Mutation rounds on a minibinder for a Catenovulum protein

The target is an NAD-dependent epimerase/dehydratase domain-containing protein from Catenovulum.

Target sequence: MYSEQPTEHQTIFNVYTAMSCINALEENGITPESGDILVTGASGCVGRHAVHLLAELGYTVVAATEQINDITCLLALGAKKIVDNRMLDEPKNLLVKSRWSGVVDTISSRIFVGVCADTQL

Starting binder sequence: PSPYDRLAEEAEGGLRESLAEFFAAKDRLVRLAARENRKEAKKKGAKRRPVVVTIRIEPVPDSDDPNVVLVTMTINGFTVTFPLRLAAN

Computed backbone of the complex, before any changes:
Amino acid sequence: MYSEQPTEHQTIFNVYTAMSCINALEENGITPESGDILVTGASGCVGRHAVHLLAELGYTVVAATEQINDITCLLALGAKKIVDNRMLDEPKNLLVKSRWSGVVDTISSRIFVGVCADTQL
Amino acid sequence: PSPYDRLAEEAEGGLRESLAEFFAAKDRLVRLAARENRKEAKKKGAKRRPVVVTIRIEPVPDSDDPNVVLVTMTINGFTVTFPLRLAAN
């Protein structure tokens, strides 16, 4: 009984959701050689997994967050660069930025996204 | 192989089967969206665009069941939404 840890189902959900986003990028022809990948919501449970998985696959990852406390963690997960979400033009205009080859845009209700316990921070 | 590949392999059979069915349905829709996006990219005058994947996770409206969420995935304007049970019960 692990009251301070996410359940196995929450962990599996977060990982598979992040993997699905990466799969969608790759089905659309994106590879590590295509250019930078932006991950928004990088401090969320799904976002942290997306940063980690993309970095493990050899992608250059830029992590967007408004939570300064997470910068060290996101760099440790493999992000190349951390940006403040407010430095993007507009969240809804991510598609017009030629700076990225791909974007993983994560939007989660914190009520249903449990503790992000399987990244060591 | 990544630590995440191991987690996928170690999931309980029934949970893994339910997740596999969910992701198989999602993958079919994602592939349809990707095919349509490639067709749009081949059109005369098409501009190069990043591939944007948006994932939205939110509670089911008017439900107090913490084990079910709505998952919405959008790929460059193509959208799918699934209710997903996070726990087997």

All structures and binding effects here are computed predictions, and none is an experimental measurement.

Round 1. With Pro3Arg and Leu7Ile, the binder is predicted to grip the target about as well as the starting design. In the binder's first helix, Arg3 reaches target Leu121 where proline had no lasting partner, while Ile7 gives up leucine's contact with target Thr11. Binder Arg56 also gains a hydrogen bond to target Ser108. These changes may offset one another, and the starting design remains the baseline.

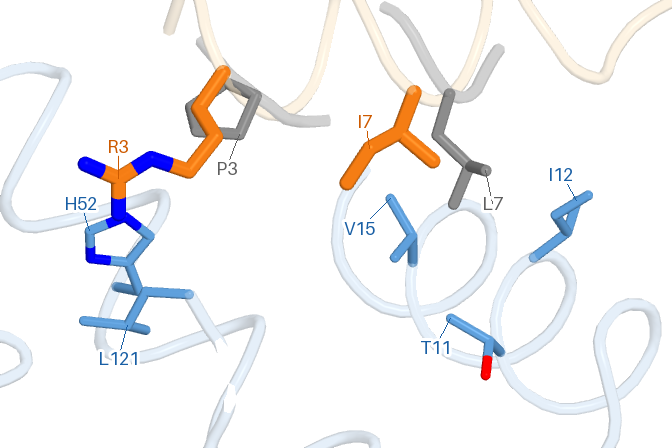
Pro3Arg and Leu7Ile near target Thr11 and Leu121, with old side chains gray, new ones orange and target residues blue. Here and below, any dashes link polar atoms that lie close in one sampled model; a bond that most other predictions lack is treated as absent in the text.

Round 2. The Gly14Pro and Phe22Met variant's modelled grip is no tighter or looser than before. Both sit in the binder's second helix. Position 14 has no stable target contact in either form, and Met22 newly rests against target Tyr16 without evident benefit. Neither mutation is kept.

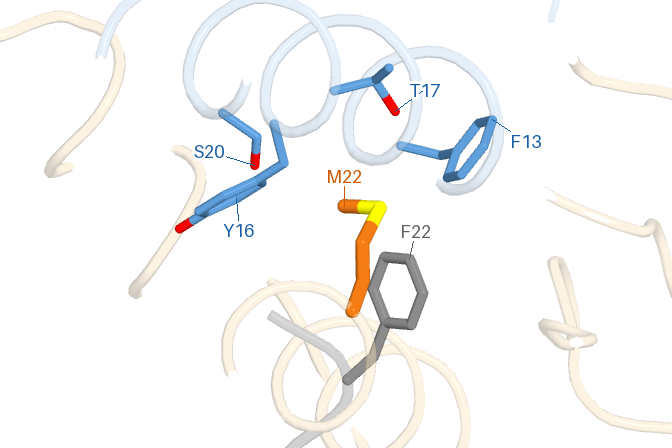
Phe22Met beside target Phe13, Tyr16, Thr17 and Ser20.

Round 3. The predicted outcome of Asn37Ser is a large loss of binding. Asn37, in the binder's second helix, only grazes target Asn28, yet the serine variant cannot be placed reliably on the target. Serine has a shorter reach, but so faint a contact does not explain a loss this size. Asparagine stays.

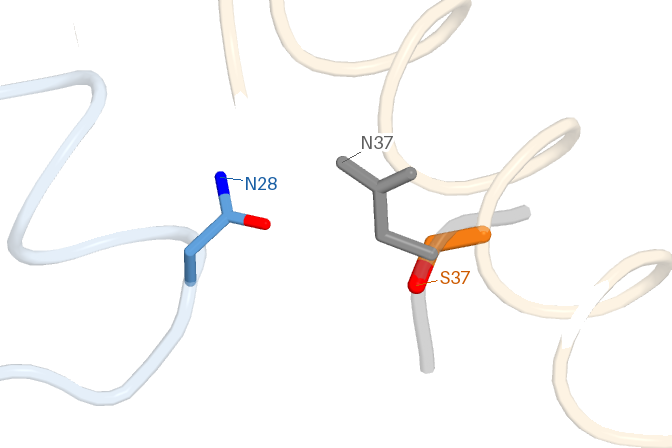
Asn37Ser near target Asn28, with the variant laid onto the baseline pose.

Round 4. Pairing Gly14Pro with Lys26Glu is worth a look, because it doesn't move computed binding despite reversing a charge. In the binder's second helix, Glu26 keeps lysine's packing against target Ser20 and adds a hydrogen bond to target Asn23, while Pro14 again finds no partner. Binder Val71 loses touch with target Phe13. The baseline is unchanged.

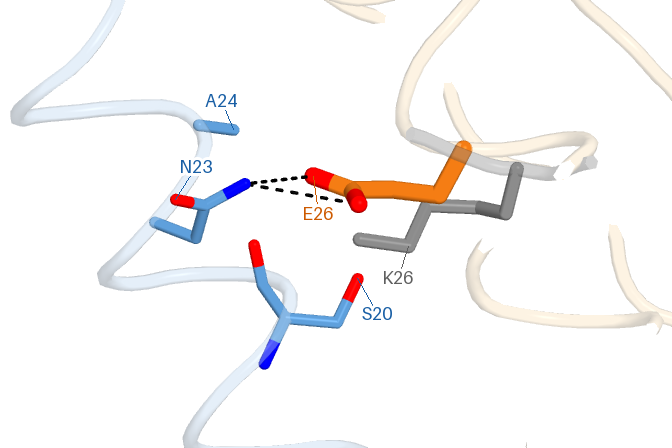
Lys26Glu beside target Ser20, Asn23 and Ala24.

Round 5. With Val51Ile, the binder is predicted to grip far worse. Val51, on the binder's first strand, nestles against target Leu25, Asn28 and Ile30 while its backbone pairs with target Ser101 and Val103. The variant has no dependable bound arrangement. The site may be too snug for an extra methyl group, which could pry the paired strands apart. Valine stays.

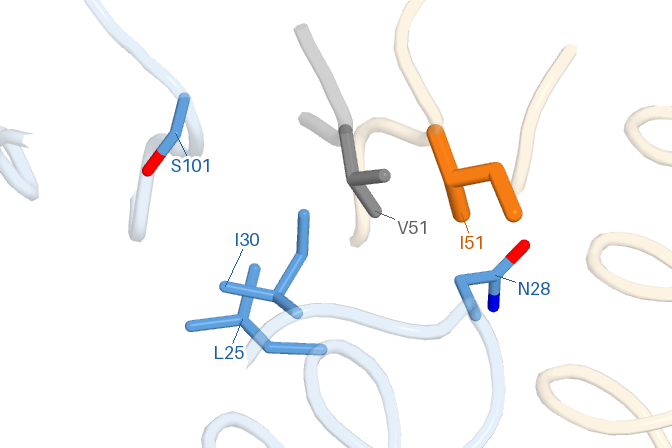
Val51Ile laid onto the baseline pose, among target Leu25, Asn28, Ile30 and Ser101.

Round 6. The Tyr4Trp and Asp27Met variant's predicted grip is far looser than before. In the baseline, Tyr4 of the binder's first helix lies against target His49 and His52, and Asp27 of its second helix brushes target Asn23. The variant's placement is too uncertain to read contacts from, so neither the bulkier ring nor the lost charge can be singled out. Both mutations are dropped.

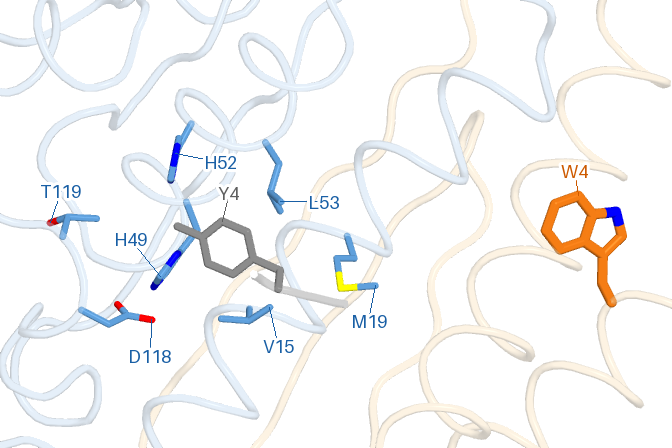
Tyr4Trp laid onto the baseline pose, near target Met19, His49 and His52.

Round 7. The computed outcome of Pro50Val is no real change in binding. In the loop before the binder's first strand, valine keeps proline's contact with target Trp100 and adds target Gly102. Binder Leu86 gains target Phe112, while binder Ile55 loses target Thr106. This looks like an even trade, and the baseline stands.

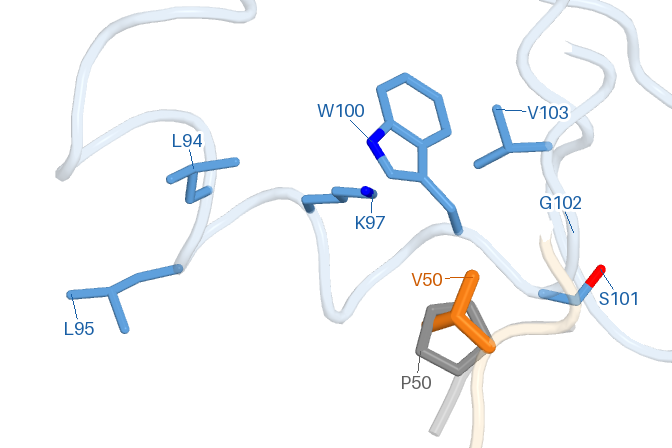
Pro50Val beside target Trp100, Ser101 and Gly102.

Round 8. Phe23Gln with Val69Leu deserves a look, because it greatly improves predicted binding. In the binder's second helix, Gln23 hydrogen-bonds to target Tyr16, which phenylalanine only leaned on. On its second strand, the longer Leu69 touches target Phe13 as well as Phe112, valine's only partner. Binder Pro3 now meets target Met19, and binder Tyr4 hydrogen-bonds to the backbone of target Met19 and Ser20, suggesting that the first helix has resettled.

A polar partner for the tyrosine and fuller cover of the phenylalanines could both help, but their effects cannot be separated. The double mutant becomes the baseline.

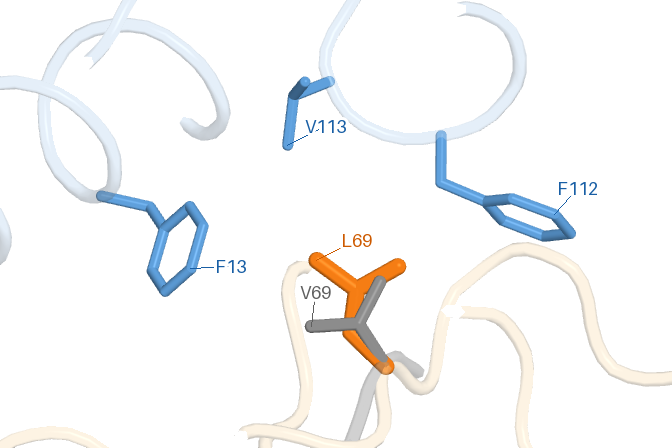
Val69Leu beside target Phe13, Phe112 and Val113.

Round 9. With Ile57Tyr and Pro59Asp, the binder is expected to grip far worse than the new baseline. On the binder's first strand, Ile57 touches target Phe13 and pairs its backbone with target Ile107 and Ser109. Tyr57 still meets Phe13 and hydrogen-bonds to target Thr17, but the backbone pairing disappears. Position 59 has no lasting contact either way. Fraying of the strand is a plausible cause, with either mutation possibly responsible. Neither is kept.

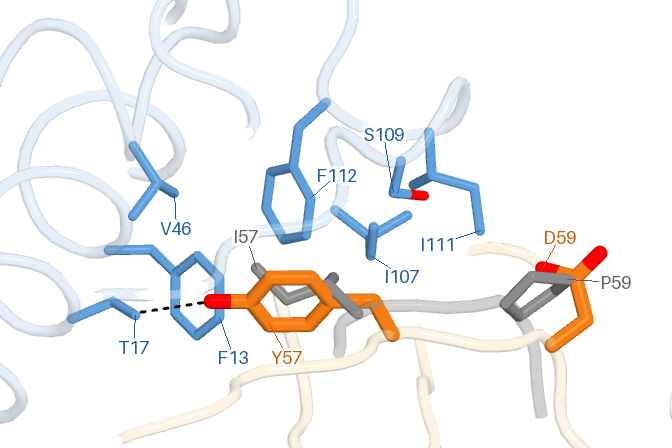
Ile57Tyr and Pro59Asp near target Phe13, Thr17, Ile107 and Ser109.

Round 10. The Leu19Phe variant's modelled grip is looser than before. In the binder's second helix, Phe19 still lies against target Tyr16 but loses the hydrogen bond that leucine's backbone made to it. Binder Leu15 also parts from target Ile12. The rigid ring may nudge the helix out of position, and leucine is retained.

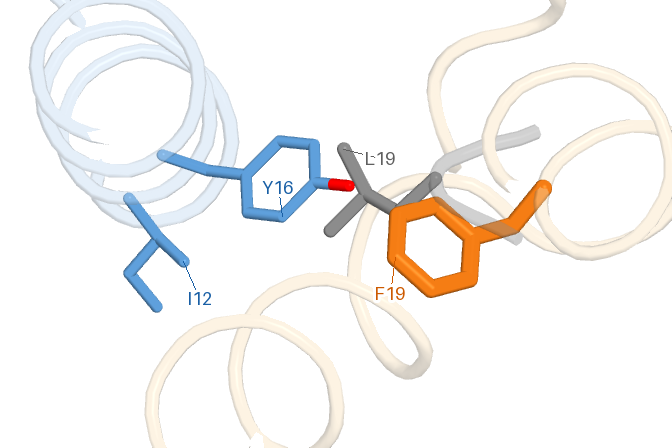
Leu19Phe beside target Ile12 and Tyr16.

Round 11. The predicted outcome of Leu7Arg with Ala87Val is a large loss of binding. Binder Leu7 sits against target Ile12, Val15 and Tyr16 in this baseline, whereas Arg7 holds none of them, and binder Pro3 and Tyr4 lose contacts too. In the binder's terminal loop, Val87 firms up alanine's faint touch on target His9. A charge on a greasy patch seems the likelier cause, though it is not tested alone. The pair is dropped.

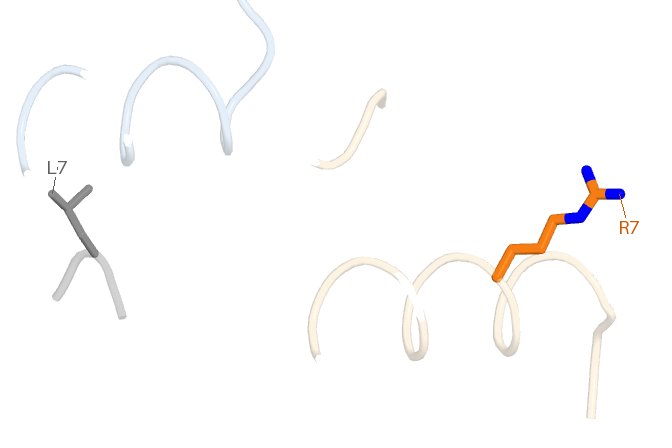
Leu7Arg, with the old binder laid onto the new pose and no target residue close enough to draw.

Round 12. Leu86Tyr is worth noting, because it impairs computed binding. In the binder's terminal loop, Leu86 rests on target Phe13 and makes a backbone hydrogen bond to target His9. Tyr86 exchanges both for contact with target Gln10, perhaps because its larger, more polar ring fits poorly beside Phe13. Leucine stays.

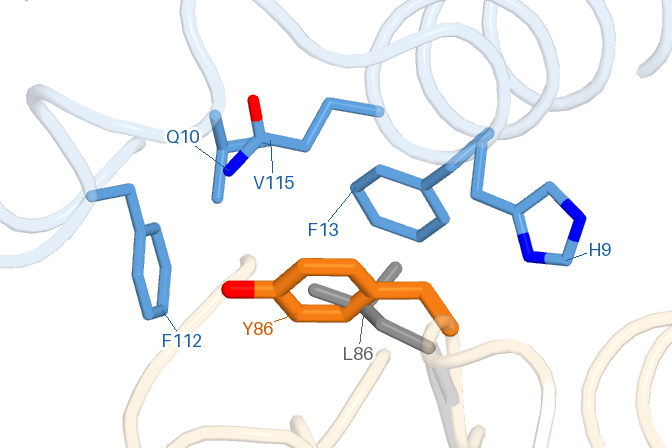
Leu86Tyr near target His9, Gln10, Phe13 and Phe112.

Round 13. With Leu19Val, the binder is predicted to grip far worse. Like phenylalanine, valine keeps contact with target Tyr16 but loses the backbone hydrogen bond. Binder Pro3 and Tyr4 also shed contacts around target Tyr16 and Met19. Since both a larger and a smaller residue do worse, leucine's particular shape probably matters here. The baseline holds.

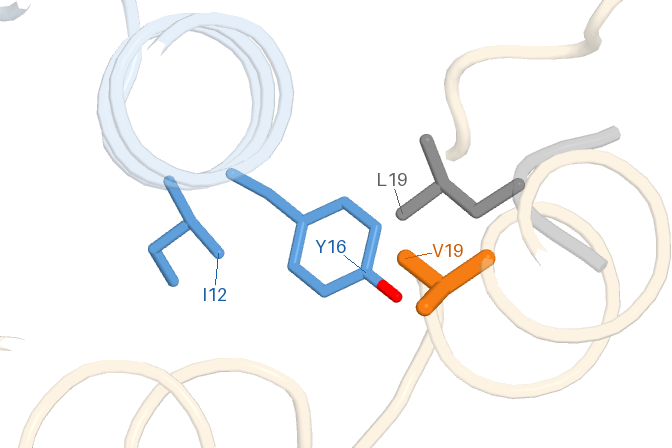
Leu19Val beside target Ile12 and Tyr16.

Round 14. The Ile55Arg variant's expected grip is far looser than before. Midway along the binder's first strand, Ile55 fits against target Thr17, Cys21 and Thr106 and pairs its backbone with target Asp105 and Ile107. No trustworthy complex emerges with arginine, probably because a long, charged side chain cannot be buried there. Isoleucine stays.

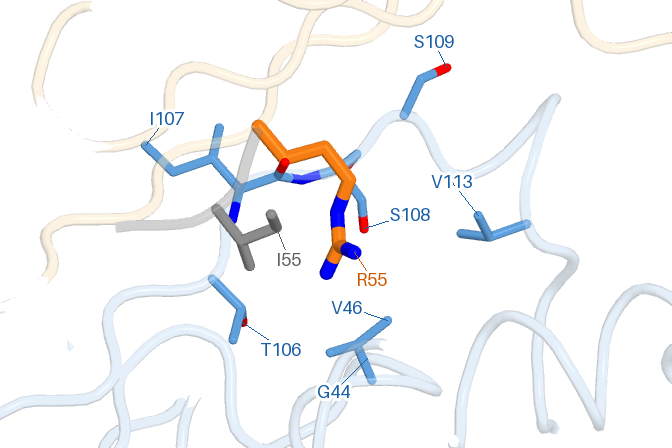
Ile55Arg laid onto the baseline pose, near target Val46, Thr106 and Ile107.

Round 15. The predicted outcome of Tyr4Phe is a gain in binding. The ring in the binder's first helix still lies against target Tyr16, Met19, Ser20 and Asn23, although the hydrogen bonds to the target backbone go. Those bonds may not have repaid the cost of burying a hydroxyl. Target Glu27 also loses both its salt bridge with binder Lys26 and its unfavorable closeness to binder Asp27, so the cause is uncertain. Tyr4Phe joins the baseline.

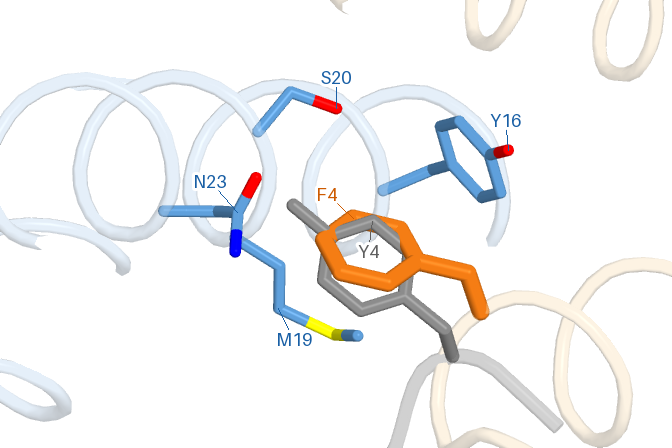
Tyr4Phe beside target Tyr16, Met19, Ser20 and Asn23.

Round 16. Glu12Ser with Pro50Leu merits a look, because it leaves modelled binding about where it was. Both lie in binder loops. Ser12 only brushes target His9, where glutamate made a backbone hydrogen bond, while Leu50 settles against target Trp100, Ser101 and Gly102, which proline only skimmed. Binder Ile55 also trades backbone pairing with target Ile107 for a bond to target Ser109. Gains and losses appear to cancel, and neither mutation is kept.

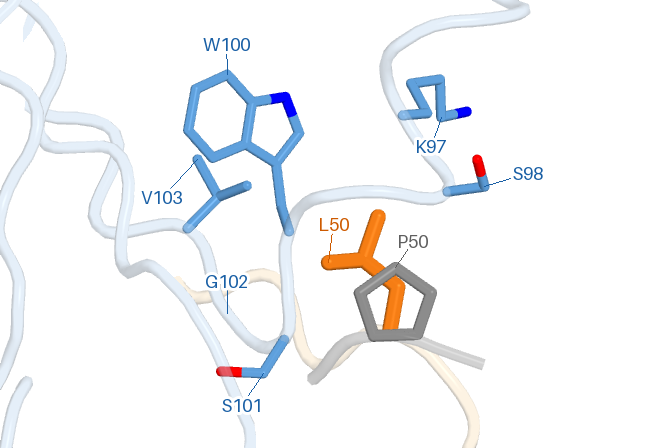
Pro50Leu beside target Trp100, Ser101 and Gly102.

Round 17. With Ala33Lys, the binder is predicted to grip worse. At this position in its second helix, alanine and lysine alike make only glancing contact with target Asn28, so the contacts do not explain the loss. Alanine stays.

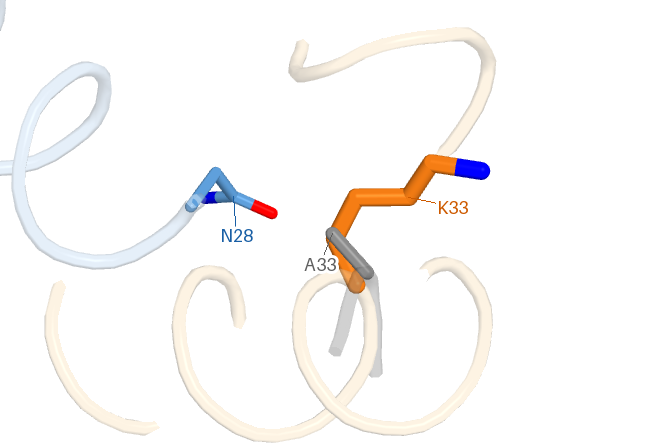
Ala33Lys near target Asn28.

Round 18. The Leu84His variant's computed grip is looser than before. On the binder's third strand, both residues touch target Phe13, and the variant even adds contacts elsewhere, including binder Phe22 with that same ring. Polar histidine is presumably a poorer neighbor for phenylalanine than leucine is. The mutation is dropped.

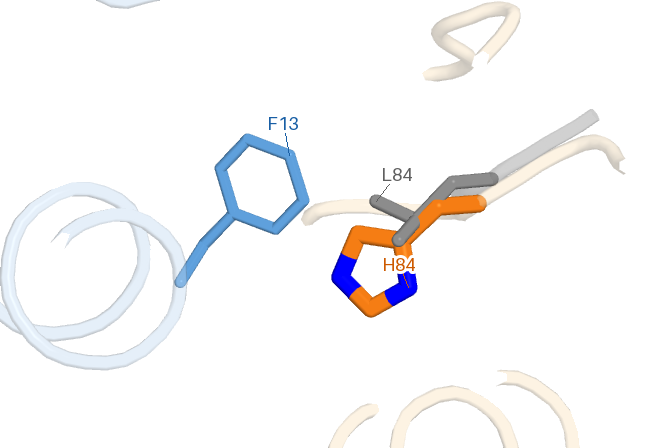
Leu84His beside target Phe13.

The best design is the round 15 baseline, carrying Tyr4Phe, Phe23Gln and Val69Leu. It is predicted to bind far better than the start, with a confidently modelled interface.

Final binder sequence: PSPFDRLAEEAEGGLRESLAEFQAAKDRLVRLAARENRKEAKKKGAKRRPVVVTIRIEPVPDSDDPNVLLVTMTINGFTVTFPLRLAAN

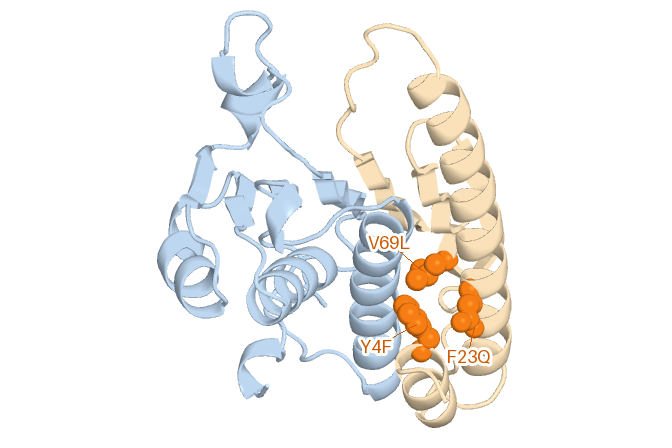
The final complex, with the target pale blue, the binder pale orange and side chains that differ from the start as orange spheres.

The predictions favor a binder whose first strand pairs with the target backbone from Ser101 to Ser109. Binder Val51, Val53, Ile55 and Ile57 carry this pairing and turn branched, nonpolar side chains toward the target helix. Even isoleucine at 51 is strongly disfavored, as are arginine at 55 and the combination of Tyr57 and Asp59.

Around target Phe13 and Phe112, the predictions favor aliphatic cover from binder Leu69, Val71, Leu84 and Leu86, and disfavor histidine at 84 or tyrosine at 86. Around target Tyr16, they prefer phenylalanine at binder position 4 and leucines at 7 and 19. Glutamine at 23 and leucine at 69 are supported only as a pair.

Binder positions 14, 22, 26 and 50 appear to tolerate the changes tried, whereas Ala33 and Asn37 are better retained despite their modest contacts. Overall, predicted binding fares best when a design preserves the strand pairing, matches side-chain shape closely and keeps charge off the target's nonpolar patches.